# Tuning a minibinder against UPF0434 protein KDE46_13155

The target is UPF0434 protein KDE46_13155 from Chloroflexota.

Target sequence: MSDDLLKILVCPEDKGPLELVDDGKYLLNPRNGYRYPIRDGIPVMLIEEGKKNRTPSIASTNGAGASTEAEKAG

Starting binder: SEEDIIDLIENADEDTPEEAIEEAGEVVENTTDTSTKSTLIKIFANKSFTYLNKLKRKAEKNGDKKLLKKVKKAAKVAKKIIKKLL

In silico complex, binder last:
Amino acid sequence: MSDDLLKILVCPEDKGPLELVDDGKYLLNPRNGYRYPIRDGIPVMLIEEGKKNRTPSIASTNGAGASTEAEKAG
Amino acid sequence: SEEDIIDLIENADEDTPEEAIEEAGEVVENTTDTSTKSTLIKIFANKSFTYLNKLKRKAEKNGDKKLLKKVKKAAKVAKKIIKKLL
């Protein structure tokens, strides 16, 4: 996955930026913890797939509430 | 234009996903304004992968291995076009 492509892809749910994680195997939405797998070099940009592979430590809260226990969104 | 790319992909014939990707890619390639082209590349990439993944799901649901192969080829075409444009 090229860095340029990563910059232009957005989460299909919130249209926000994604991070390349897991040695380039997933695109992480850090706001809700959704991870979109990359299969055959194709990012699987479907909300159901992102939810299915969600990172539990990043609970599905709004970006505003992603760190509620720490402080408000910022 | 943005609308042209969206329209080409959303109205695409599901039997020929490679053609839809190529047609949308040509619109981006023919765009000469650098700022507009950057925006179109974003739209093209995001819409292309969404479309291809939806087709992939439909093909899997229907057991359509022929369509699955077409989707994989179209994805390679889309990545090739994006790399060329970037």
């Amino acid at each position: 996955m090229s860095d340029d492509l990563l910059k232009i892809l957005v989460c299909p749910e919130d249209k926000g930026p994604l991070e390349l994680v897991d040695d380039g195997k997933y695109l992480l939405n850090p706001r809700n913890g959704y991870r979109y797998p990359i299969r055959d070099g194709i990012p699987v940009m479907l909300i159901e797939e992102g939810k299915k592979n969600r990172t539990p430590s990043i609970a599905s809260t709004n970006g505003a509430g992603a760190s509620t226990e720490a402080e408000k969104a910022g | 234009s943005e609308e042209d790319i969206i329209d080409l992909i959303e109205n695409a014939d599901e039997d020929t996903p490679e053609e839809a990707i190529e047609e949308a890619g040509e619109v981006v390639e023919n765009t000469t304004d650098t700022s507009t082209k950057s925006t179109l590349i974003k739209i093209f990439a995001n819409k292309s992968f969404t479309y291809l993944n939806k087709l992939k799901r439909k093909a899997e649901k229907n057991g359509d291995k022929k369509l699955l192969k077409k989707v994989k080829k179209a994805a390679k075409v889309a990545k090739k076009i994006i790399k060329k444009l970037l």

Every structure and effect described here is a prediction, and none is measured.

## Helices 3 and 4 and the binder's tail

Problem: Do alanine in place of Lys54, leucine in place of Ala75 and phenylalanine in place of Leu86 improve the starting binder's affinity?

Solution: No, predicted affinity is about equal, so the starting design stays. Phe86 reaches beyond target Asp4 to Leu5 and Ile8, and position 75 still meets target Ile42. However, Ala54 only grazes target Leu46, and binder Lys79 loses its hydrogen bond to the target's Gly41 backbone. Gains and losses may cancel.

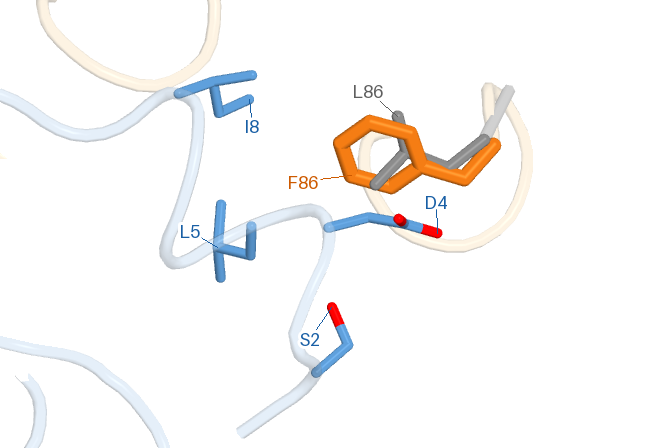
Phenylalanine (orange) in place of Leu86 (gray), with target Asp4, Leu5 and Ile8 (blue). Here and below, any dashes link polar atoms that lie close in one sampled model; the text goes by what most predictions agree on, which may be fewer bonds.

Problem: With isoleucine in place of Thr50, phenylalanine in place of Asn53 and glutamine in place of Leu86, how well does the binder bind?

Solution: Better, by prediction, and this candidate becomes the best design so far. Ile50 rests against target Met45 and Leu46, which threonine hardly reached. Phe53 gives up a backbone hydrogen bond to target Pro43 but still covers Val44 and Leu46, while Gln86 gains one to target Asp4. Burying the hydrophobic patch may outweigh the losses, which include binder Asn46's bond to target Ile8.

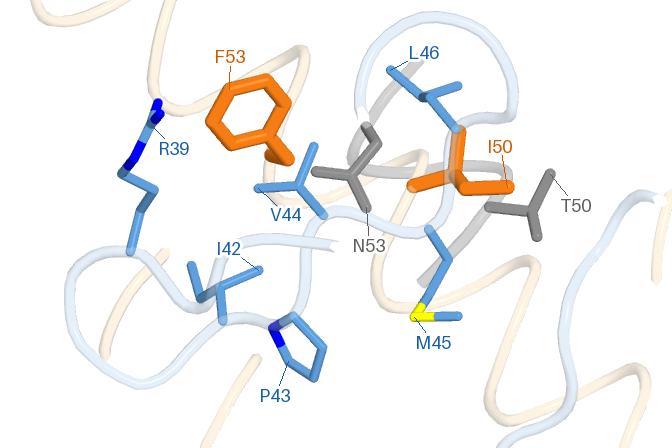
Phenylalanine in place of Asn53 and isoleucine in place of Thr50, with target Val44, Met45 and Leu46.

Problem: Does binding rise with leucine in place of Lys56, lysine in place of Glu60 and valine in place of Ile82?

Solution: No, predicted binding falls sharply, and the mutations are dropped. No reliable binding arrangement emerges, so the new contacts are unknown. Losing Lys56's salt bridge with target Asp40 may cost more than is gained by removing Glu60's like charge nearby.

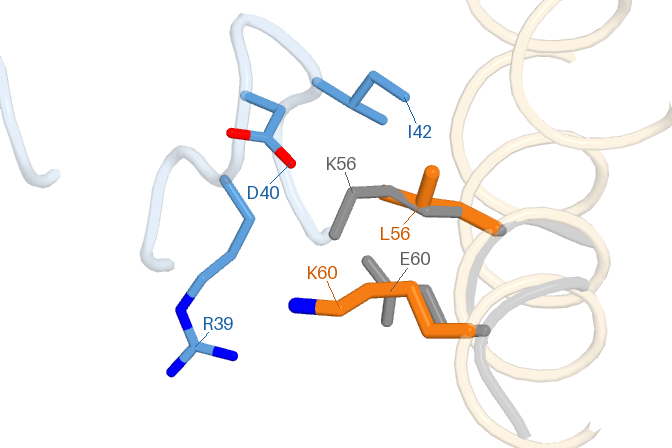
Leucine in place of Lys56 and lysine in place of Glu60, overlaid on the earlier pose beside target Arg39 and Asp40.

Problem: Does binding get worse or better with glutamate in place of Ser38 and leucine in place of Lys56?

Solution: Much worse, by prediction, again without a dependable pose. Ser38 had no lasting target contact. This candidate and the previous one share Leu56, which suggests that the salt bridge to target Asp40 matters, though neither isolates it.

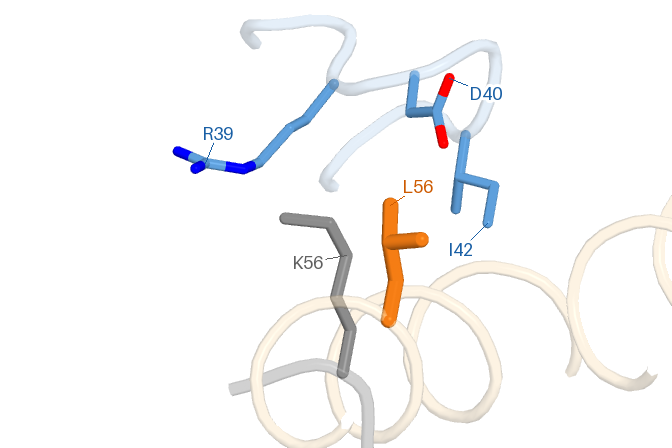
Leucine in place of Lys56, with target Arg39, Asp40 and Ile42.

## Around target Leu5, Ile8 and Val10

Problem: Do serine in place of Asn46, leucine in place of Ile82 and alanine in place of Gln86 give better affinity than the best design so far has?

Solution: No, modelled affinity is poorer. Leu82 keeps the contacts with target Leu5 and Ile8, but two hydrogen bonds to the target backbone vanish: position 46 to Val10, and position 86 to Asp4. Serine is probably too short, and alanine's side chain cannot form one.

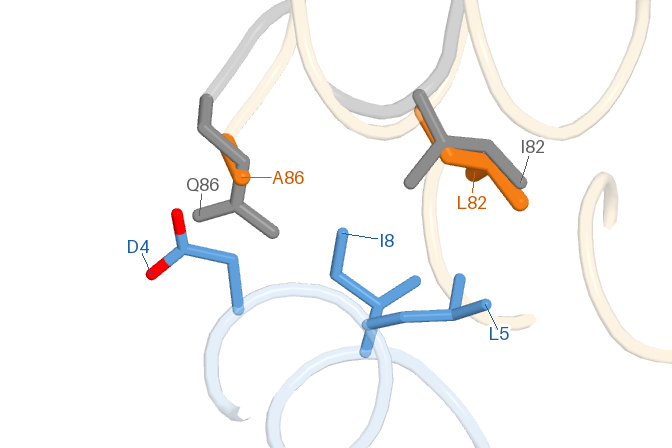
Alanine in place of Gln86 and leucine in place of Ile82, with target Asp4, Leu5 and Ile8.

Problem: With valine in place of Asp4, leucine in place of Ile41 and glutamate in place of Lys47 on the binder, how well does it bind?

Solution: It is expected to bind better, and all three mutations carry forward. Leu41 lies against target Ile8 as isoleucine did, and the other two positions make no steady target contact before or after. The contacts do not explain the gain.

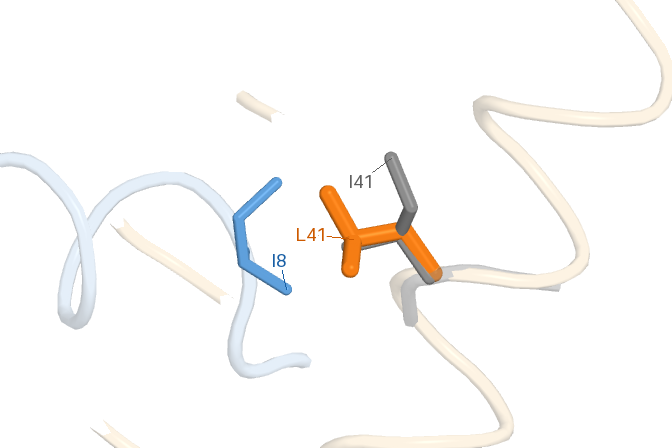
Leucine in place of Ile41, with target Ile8.

Problem: Does binding rise with asparagine in place of Asp7, valine in place of Thr36 and valine in place of Ile82?

Solution: Yes, computed binding rises, making this the best design so far. The smaller Val82 still meets target Leu5 and Ile8, while binder Phe49 loses touch with target Leu9. Positions 7 and 36 stay off the interface. Valine may fit more comfortably, but its contribution cannot be separated from theirs.

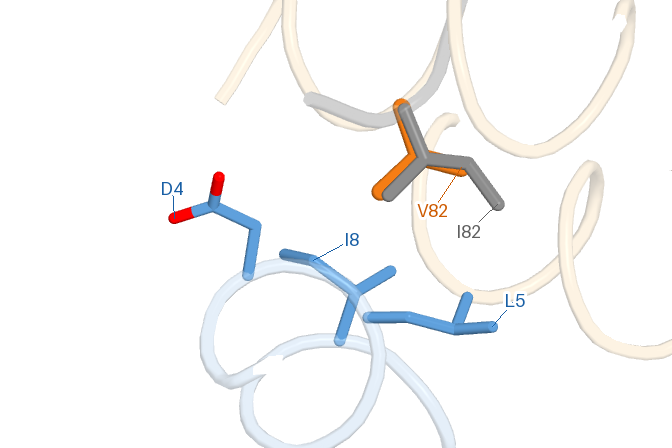
Valine in place of Ile82, with target Leu5 and Ile8.

## The target loop around Ile42

Problem: Does binding get worse or better with phenylalanine in place of Lys42, leucine in place of Phe49 and phenylalanine in place of Leu52?

Solution: The prediction is far worse, and the binder cannot be placed reliably. Phe49 had spanned target Leu5, Ile42 and Pro43, and Lys42 had lain along target Ile8 and Val10. Removing the central ring may leave a gap, and position 52, which only brushed target Ile42, may not accommodate one.

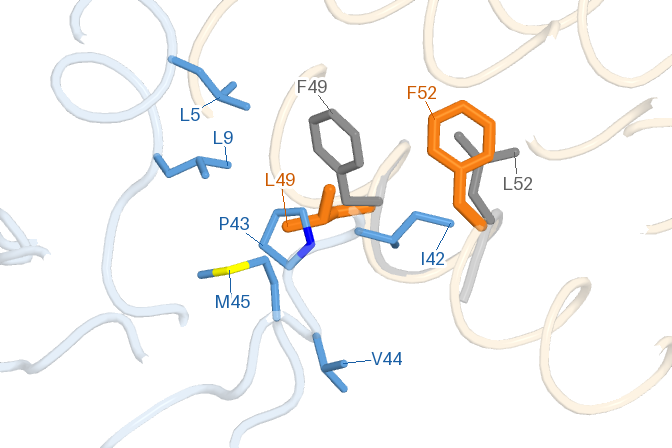
Leucine in place of Phe49 and phenylalanine in place of Leu52, overlaid on the earlier pose beside target Leu5, Ile42 and Pro43.

Problem: Do valine in place of Leu52, methionine in place of Phe53 and isoleucine in place of Val82 improve affinity?

Solution: No, predicted affinity is poorer. Val52 gains contact with target Ile42, and Ile82 keeps valine's partners. Met53 retains target Val44 but leaves Leu46 for Arg39 and Ile42, while binder Phe49 loses target Ile42. A flexible chain may cover this patch less well than a ring.

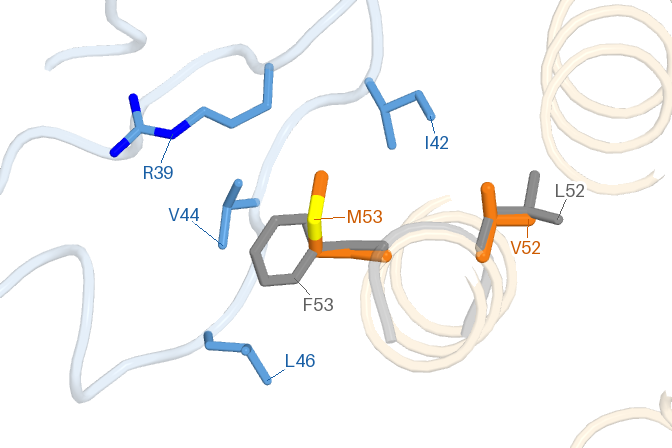
Methionine in place of Phe53 and valine in place of Leu52, with target Arg39, Ile42, Val44 and Leu46.

## The target's amino-terminal helix and adjoining loop

Problem: With leucine in place of Ala45, tyrosine in place of Lys83 and phenylalanine in place of Gln86, how well does the binder bind?

Solution: Much less well, as modelled, despite new contacts. Leu45 presses on target Leu5, Ile8 and Leu9, and Tyr83 hydrogen-bonds to target Ser2. But Phe86 forfeits the bond to target Asp4, and binder Phe49 and Ile50 lose target Leu5 and Leu46, respectively. Added bulk may disturb the central packing.

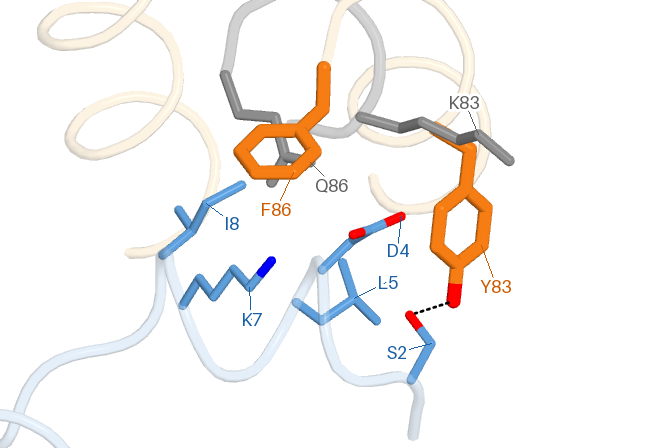
Phenylalanine in place of Gln86 and tyrosine in place of Lys83, with target Ser2, Asp4, Leu5 and Ile8.

Problem: Does binding rise with isoleucine in place of Lys42, arginine in place of Ala45 and glutamate in place of Lys79?

Solution: No, predicted binding falls steeply, and the binder sits differently. Ile42 shifts from target Ile8 toward Pro12 and Lys15, and Arg45 bonds to the target's Ile8 backbone. Glu79 loses lysine's hold on target Leu5 and Gly41, plausibly because a carboxylate cannot donate a hydrogen bond to a backbone carbonyl.

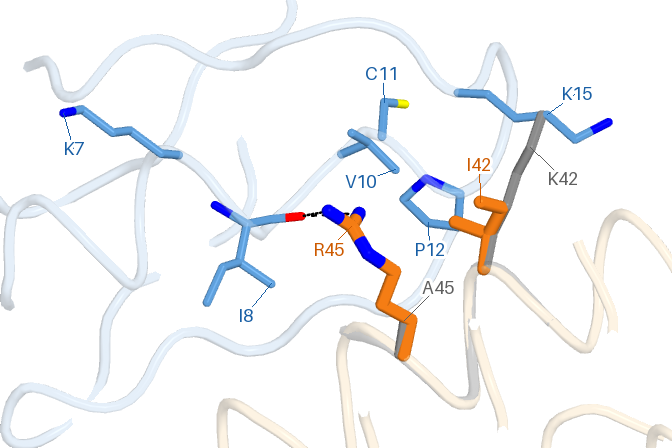
Isoleucine in place of Lys42 and arginine in place of Ala45, with the old binder overlaid on the new pose beside target Ile8, Val10 and Pro12.

Problem: Does binding get worse or better with lysine in place of Asn46, tryptophan in place of Ile50 and tyrosine in place of Lys79?

Solution: Far worse, by prediction, with no trustworthy pose. Asn46 and Lys79 had bonded to the target backbone at Val10 and Gly41, and Ile50 had covered target Met45 and Leu46. Larger side chains may not fit, though no single mutation can be blamed.

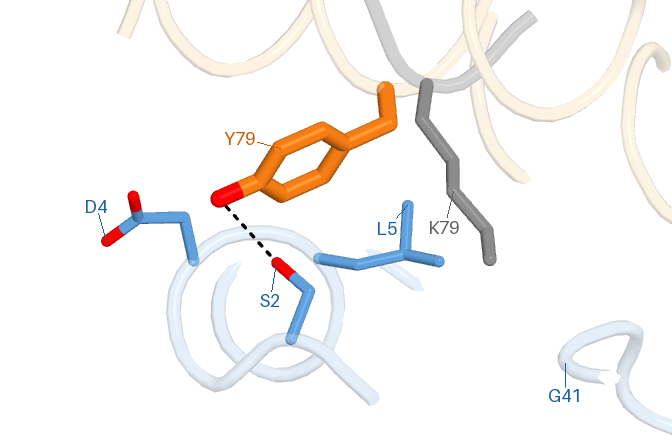
Tyrosine in place of Lys79, with target Leu5 and Gly41.

Problem: Do threonine in place of Asn46, threonine in place of Ile50 and isoleucine in place of Val82 improve affinity?

Solution: No, computed affinity is much poorer. Thr46 touches target Pro12 but loses the Val10 bond. Thr50 trades packing against target Met45 for a bond to its backbone, while position 82 keeps its partners. Asparagine's reach and isoleucine's hydrophobic surface may both be missed.

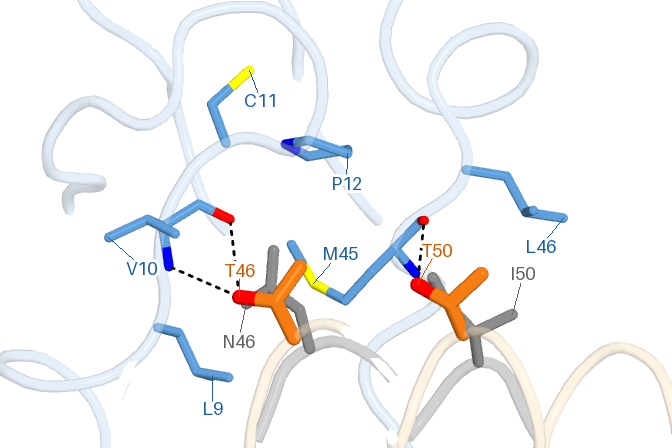
Threonine in place of both Asn46 and Ile50, with target Val10, Pro12, Met45 and Leu46.

## The interface rim and beyond

Problem: With threonine in place of Lys42, asparagine in place of Phe53 and leucine in place of Gln86, how well does the binder bind?

Solution: It is expected to bind less well. Thr42 and Asn53 add backbone hydrogen bonds to target Ile8 and Pro43, but Leu86 cannot bond to target Asp4. Binder Ile50 and Lys56 also lose their packing against target Leu46 and Asp40. The new bonds apparently do not repay these losses.

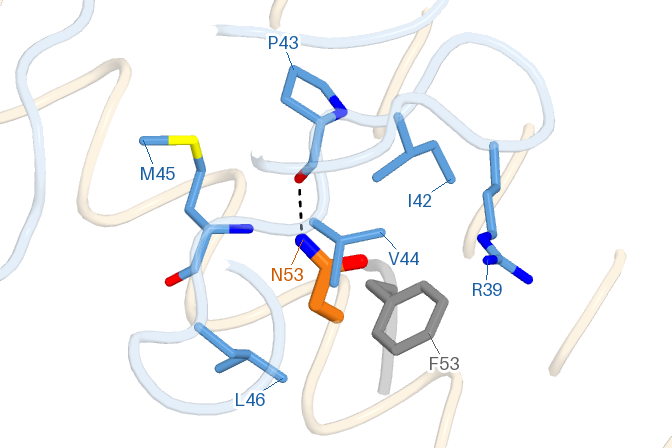
Asparagine in place of Phe53, with target Pro43, Val44 and Leu46.

Problem: Does binding rise with glutamine in place of Lys54, phenylalanine in place of Glu60 and glutamate in place of Lys83?

Solution: No, modelled binding falls. Position 54 still only skims target Leu46. Phe60 removes a like charge near target Asp40 but finds no steady partner. Glu83 brings negative charge near target Asp4, which might repel, though such faint contact explains little.

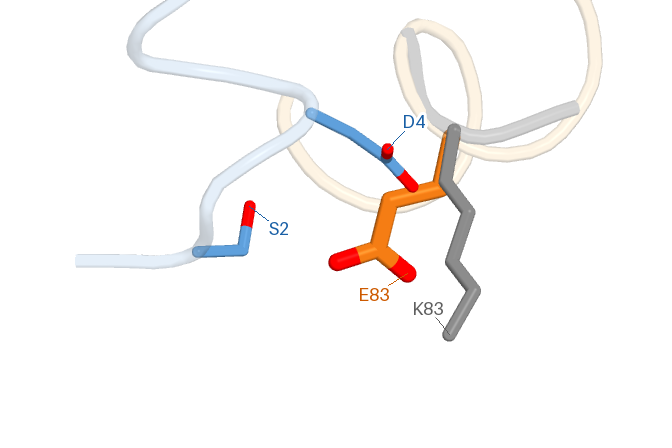
Glutamate in place of Lys83, with target Ser2 and Asp4.

Problem: Does binding get worse or better with tyrosine in place of Phe49, leucine in place of Lys83 and arginine in place of Gln86?

Solution: Worse, by prediction, so the best design so far stands. Tyr49 keeps the ring's contacts and adds target Leu9. Leu83 meets target Asp4, where Arg86 replaces a hydrogen bond with a salt bridge. The cost may lie in burying tyrosine's hydroxyl, or in binder Lys79 losing its bond to target Gly41.

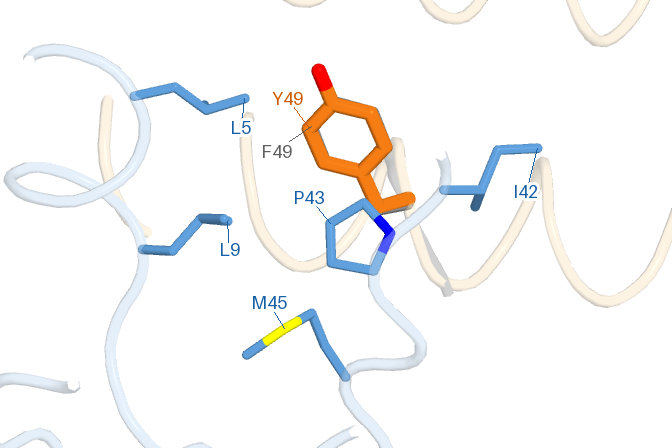
Tyrosine in place of Phe49, with target Leu5, Leu9, Ile42 and Pro43.

Problem: Do phenylalanine in place of Glu3 and leucine in place of Tyr51 improve affinity?

Solution: Yes, predicted affinity is better, and both mutations are kept. Neither position makes steady contact with the target before or after, so the contacts offer no explanation. An effect on the binder's own fold is possible.

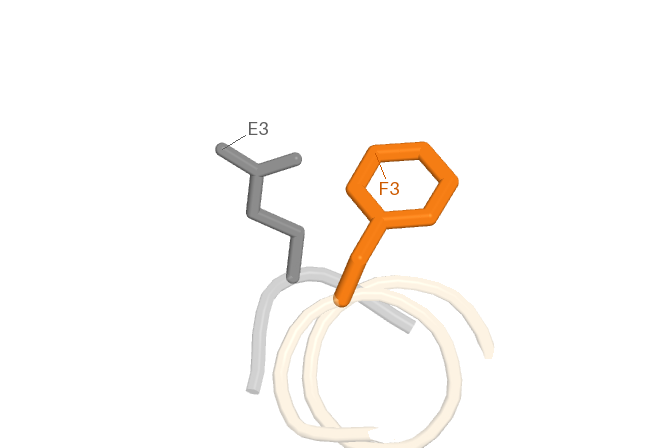
Phenylalanine in place of Glu3, with no target residue close enough to draw.

## The whole interface

That last candidate is the best overall, predicted to bind far better than the start, with a confidently modelled interface.

Final binder: SEFVIINLIENADEDTPEEAIEEAGEVVENTTDTSVKSTLLKIFANESFILLFKLKRKAEKNGDKKLLKKVKKAAKVAKKIVKKLQ

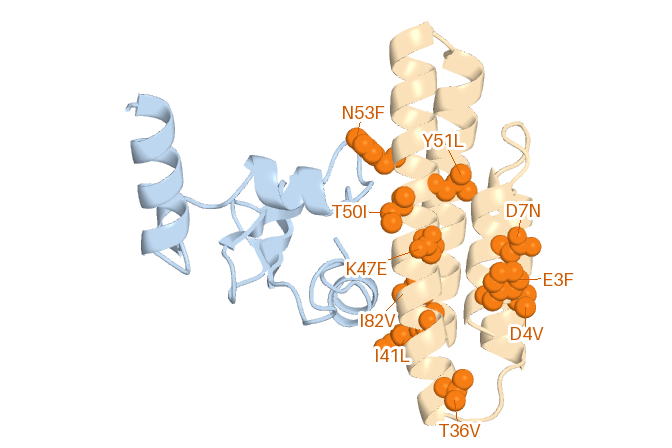
The final complex, with the target pale blue, the binder pale orange and side chains that differ from the start as orange spheres.

Because the mutations came in groups, the preferences at each position are inferences. The predictions favor hydrophobic cover over two target patches. Binder Leu41, Val82 and the chain of Lys42 gather around target Leu5, Ile8 and Val10, while binder Ile50, Phe53 and Ala75 cover target Ile42 and Val44 through Leu46. The ring of binder Phe49 links the patches at target Leu5 and Pro43.

Around this core, they favor polar side chains with enough reach: the amides of binder Asn46 and Gln86 for the target's Val10 backbone and Asp4, and binder Lys56 and Lys79 for the target's Asp40 and Gly41 backbone. They disfavor giving up those partners, making positions 49, 50 or 53 more polar, and crowding the target's amino-terminal helix with bulk at binder position 45, even when new contacts appear in return.